Student: The target is an HPt domain-containing protein from Gammaproteobacteria: MHITYWTTPLHRHNSNNSVLSRIAMPIDTAQLQNLINLLGADMLQRVRQSFLEDSEPKIAQLKHAIAERDFAAIEQLSHSLKSASSNLALTELAAELAQLEAQATAHNDADFQRLYDNIESLYVQSVKALSDYF

The starting binder is a nanobody: QVQLVESGGGLVQAGGSLRLSCAASGSIRRFYLMGWYRQAPGKERELVAAIITGSGSTYYADSVKGRFTISRDNAKNTVYLQMNSLKPEDTAVYYCAAFEFLLRPPYWGQGTQVTVSS

Where do they meet?

Tutor: On target helices, where Leu35, Leu38, Leu39, Met43 and Val47 form a hydrophobic patch bordered by Arg46 and Asn87. The binder covers it with all three CDR loops and some framework. Numbering is sequential along each chain. Every structure and binding effect here is computed, not measured.

Student: Binder Leu102, in CDR3, touches target Leu35, Leu39, Val47 and Asn87. Does L102V send predicted binding up, down or flat?

Tutor: Down. Valine still hydrogen-bonds to Asn87 and picks up target Leu88, but loses Leu39. It is probably too short to span the patch.

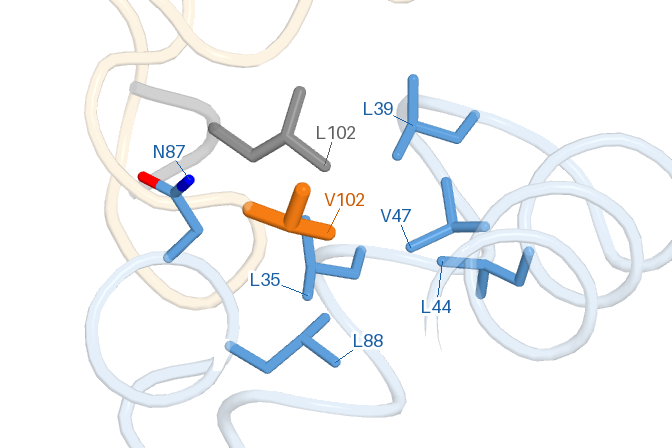
L102V, with the old side chain gray, the new one orange, and target residues including Leu35, Leu39 and Val47 blue. The close-ups each come from a single predicted structure, whose polar contacts are dashed; only those that persist from model to model count as bonds in the text.

Student: Binder Leu103 rests against target Gln31, Leu35, Ser86 and Ala89. Is L103I expected to hurt binding?

Tutor: No, it is essentially neutral, so the parent sequence stays. Isoleucine keeps only Ser86, suggesting that the other contacts add little.

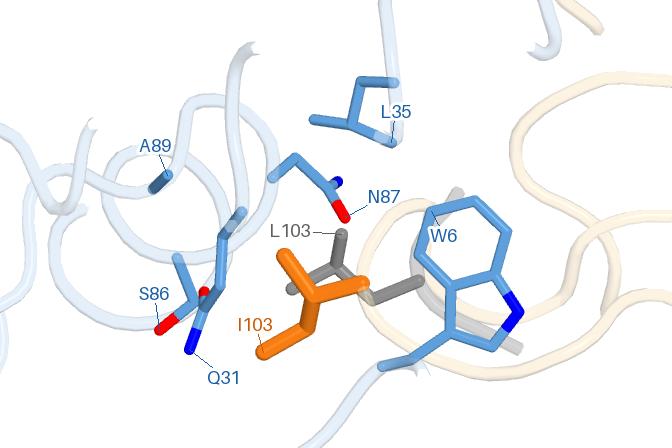
L103I beside target Gln31, Leu35, Ser86 and Ala89.

Student: Binder Tyr32, in CDR1, lies against target Val47 and Asn87, while Ser55 in CDR2 grazes target Ser50. Would Y32W/S55G mature affinity?

Tutor: No, predicted affinity erodes sharply, and the mutant has no reliable placement. Tryptophan's bulk or glycine's flexibility could be responsible.

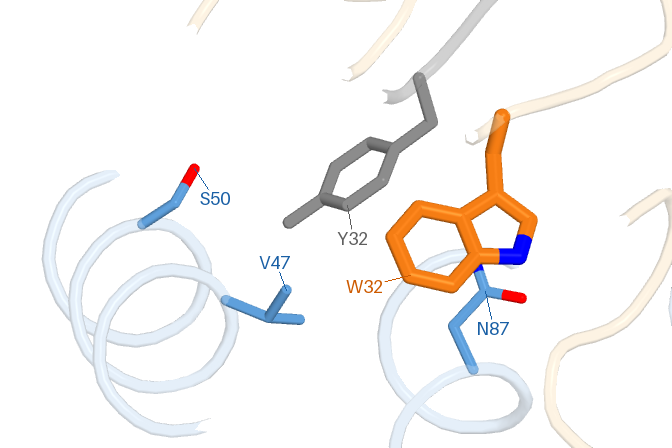
Y32W near target Val47, Ser50 and Asn87.

Student: Where does Y32H alone, changing that same ring beside Val47 and Asn87, land relative to the parent sequence?

Tutor: Below it in predicted binding. Histidine hydrogen-bonds to Asn87 but leaves Val47, and binder Leu102 loses target Leu39. The polar bond apparently cannot repay the lost packing.

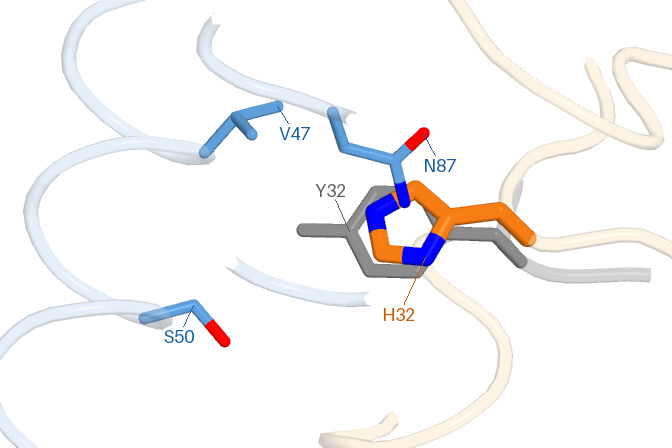
Y32H near target Val47, Ser50 and Asn87.

Student: Does L103E disrupt association, given the leucine's contacts with target Gln31, Leu35, Ser86 and Ala89?

Tutor: No, association is predicted to improve, and this becomes the parent sequence. Glutamate only brushes target Gln31, Ser86 and Asn87. It may suit this polar rim, though the contacts do not explain the gain.

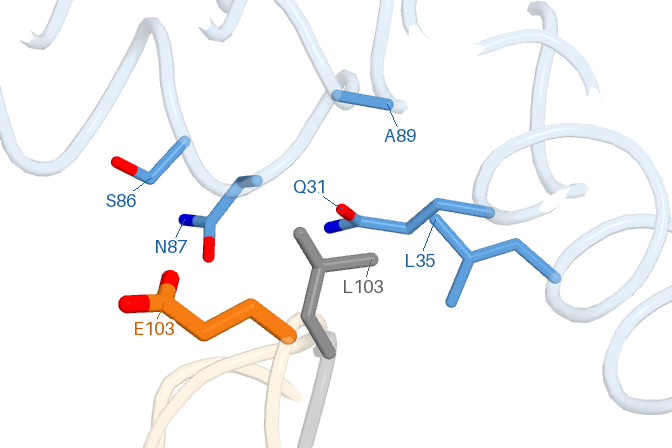
L103E beside target Gln31, Ser86 and Asn87.

Student: Binder Tyr32 now touches target Val47, and its neighbour Leu33 meets target Leu39 and Met43. How would binding shift with Y32M/L33F?

Tutor: It is predicted to weaken greatly. Methionine adds target Asn87 and phenylalanine adds Val47, but binder Leu102 loses Leu39 and Val47. The pair may crowd that leucine off the patch.

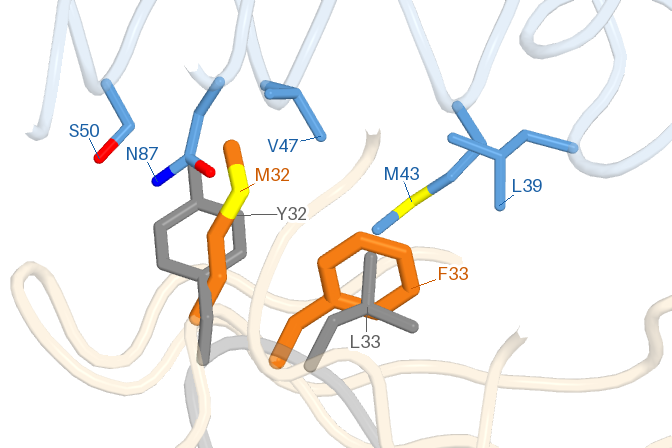
Y32M/L33F with target Leu39, Met43, Val47 and Asn87.

Student: Binder Leu33 covers target Leu39 and Met43; Ile52, in CDR2, covers target Met43, Arg46 and Val47. Up, down or flat for L33I/I52V?

Tutor: Down, by prediction. Ile33 keeps its partners, but Val52 reaches only Met43, which binder Ala50 and Tyr59 no longer touch. Packing around that methionine probably loosens.

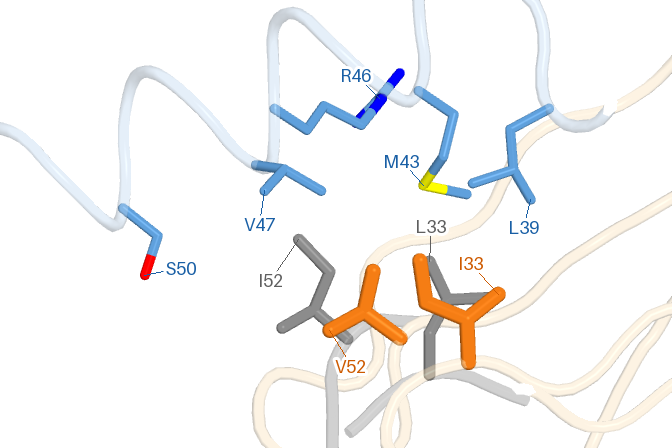
L33I/I52V with target Leu39, Met43, Arg46 and Val47.

Student: Binder Phe99 sits on target Leu38 and shares target Leu39 with binder Leu33. Before I order L33K/F99W, does it hurt binding?

Tutor: Yes, predicted binding suffers badly, and no dependable pose emerges. Burying lysine's charge is a plausible cost, though tryptophan may also fit poorly.

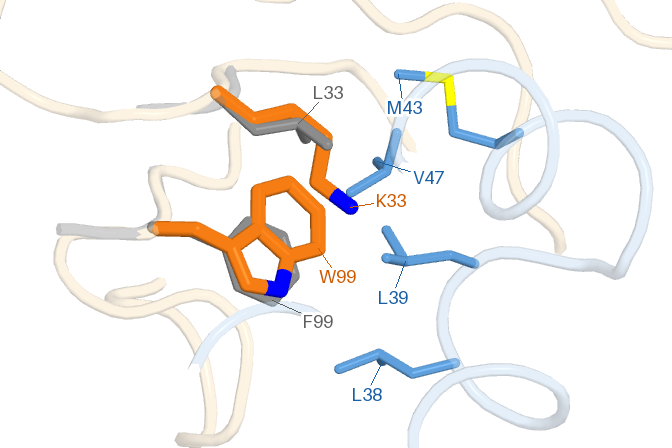
L33K/F99W laid onto the parent sequence's pose, with target Leu38, Leu39 and Met43.

Student: Binder Ser57 skims target Arg46, and binder Leu102 nestles among target Leu35, Leu39, Val47 and Asn87. Would S57T/L102Y count as affinity-maturing?

Tutor: No, computed affinity falls steeply, leaving the pose uncertain. Tyrosine may be too large for the leucine's place, but its effect is not separated from threonine's.

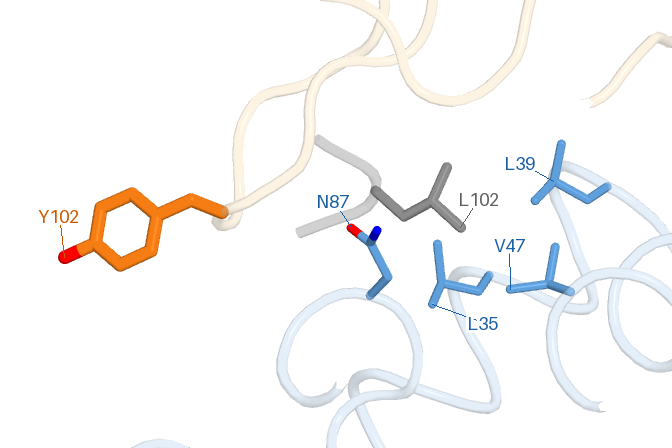
L102Y laid onto the parent sequence's pose, with target Leu35, Leu39, Val47 and Asn87.

Student: Binder Thr58 hydrogen-bonds through its backbone to target Arg46, and binder Phe101 just reaches target Asn87. Where does T58I/F101H land against the parent sequence?

Tutor: Above it in the predictions, so both substitutions join L103E. Ile58 keeps the backbone bond, and His101 lightly touches target Ser83 and Asn87. These similar contacts leave the gain unexplained.

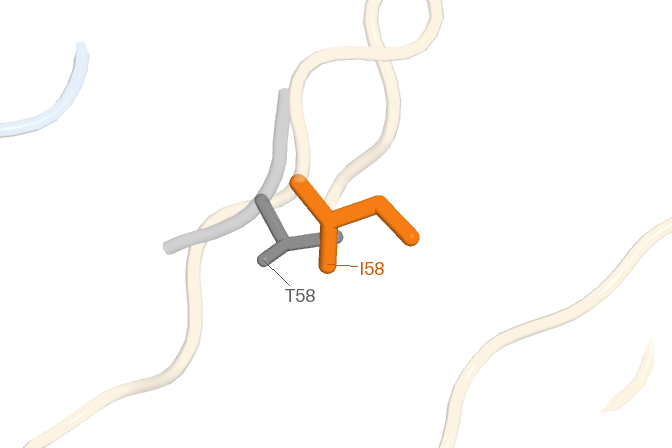
T58I, with no target residue close enough to be drawn.

Student: Binder Leu33 now touches only target Met43, while binder Leu102 retains its partners. Does L33F/L102F disrupt association?

Tutor: Yes, severely, as modelled. Both rings keep the old contacts, and Phe33 adds target Leu39. However, binder Tyr32 and Ile52 lose target Val47, and binder Ser55 loses a hydrogen bond to target Ser50. The extra bulk may prop the interface open.

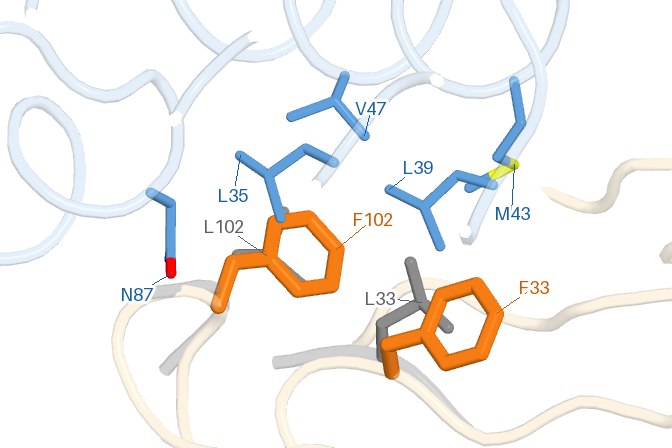
L33F/L102F with target Leu35, Leu39, Met43 and Val47.

Student: Binder Tyr32 and Leu102 both contact target Val47 and Asn87 at this point. How would binding shift with Y32R/L102F?

Tutor: It is expected to weaken greatly, with no trustworthy pose. A charge beside Val47, an oversized ring, or both could explain it.

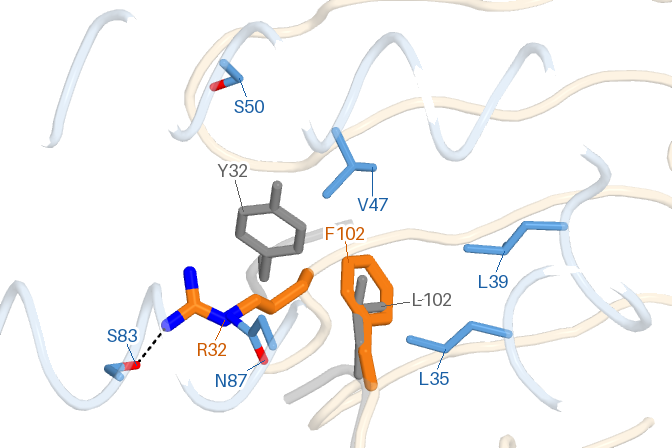
Y32R/L102F with target Leu35, Leu39, Val47 and Asn87.

Student: Binder Ile52 leans on target Met43, Arg46 and Val47, while binder Glu103 brushes the rim around target Ser86. Up, down or flat for I52E/E103V?

Tutor: Predicted binding goes down. Glu52 hydrogen-bonds to target Ser50 but loses Arg46, and Val103 meets target Gln31 and Ala89. A carboxylate against Met43 and Val47 is probably costly, though this mutant does not isolate it.

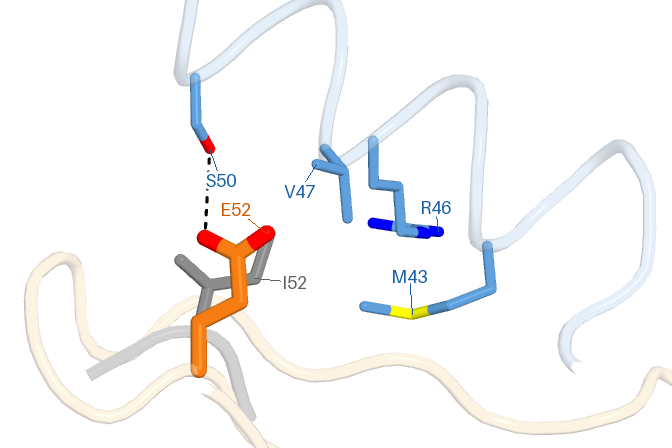
I52E beside target Met43, Arg46, Val47 and Ser50.

Student: Binder Tyr59 lies along target Asp42, Met43 and Arg46, and binder Tyr32 against Val47 and Asn87. Would Y32N/Y59R hurt binding?

Tutor: Yes, the predicted loss is large, and the binder cannot be placed with confidence. Removing both rings probably strips away useful packing.

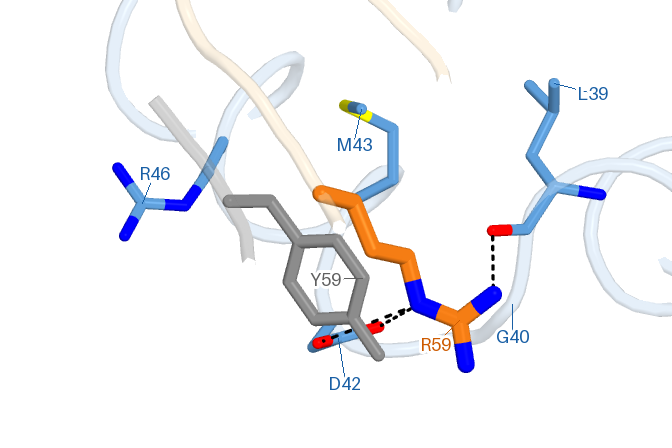
Y59R near target Asp42, Met43 and Arg46.

Student: Binder His101 grazes target Ser83 and Asn87; binder Glu103 grazes target Gln31, Ser86 and Asn87. Would H101N/E103V mature affinity?

Tutor: Yes, predicted affinity rises, and both substitutions are kept. Asn101 only skims Asn87, while Val103 settles against Ser86. Smaller side chains may fit this rim better, but neither earns the credit alone.

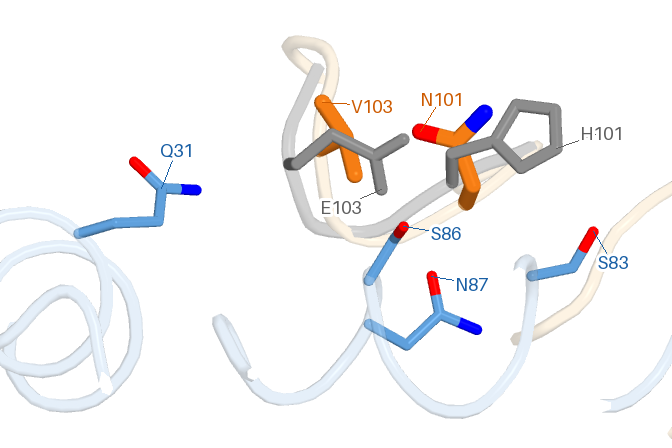
H101N/E103V with target Gln31, Ser83, Ser86 and Asn87.

Student: Which design is best overall?

Tutor: The one carrying T58I/F101N/L103V relative to the start, which it far surpasses in predicted binding: QVQLVESGGGLVQAGGSLRLSCAASGSIRRFYLMGWYRQAPGKERELVAAIITGSGSIYYADSVKGRFTISRDNAKNTVYLQMNSLKPEDTAVYYCAAFENLVRPPYWGQGTQVTVSS

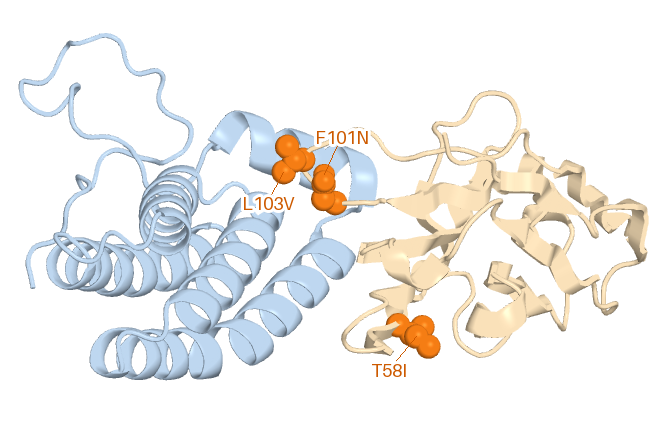
The final complex, with the target pale blue, the binder pale orange, and side chains that differ from the start as orange spheres.

Student: So what does this target want from a binder?

Tutor: The predictions favor a closely fitted hydrophobic core. Binder Leu102 spans target Leu35, Leu39 and Val47; binder Leu33 and Ile52 cover target Met43, helped by Leu47, Ala50 and Tyr59. The binder's aromatic Tyr32 meets target Val47, and its Tyr37 and Phe99 cover target Leu38. Backbone hydrogen bonds from binder positions 58 and 102 hold target Arg46 and Asn87.

The favored designs keep medium aliphatic side chains at 33, 52 and 102, and the original rings at 32, 59 and 99. Shrinking, enlarging or charging this core is disfavored, although much of that evidence comes from paired substitutions. The room for predicted improvement lies at the edges, at 58, 101 and 103.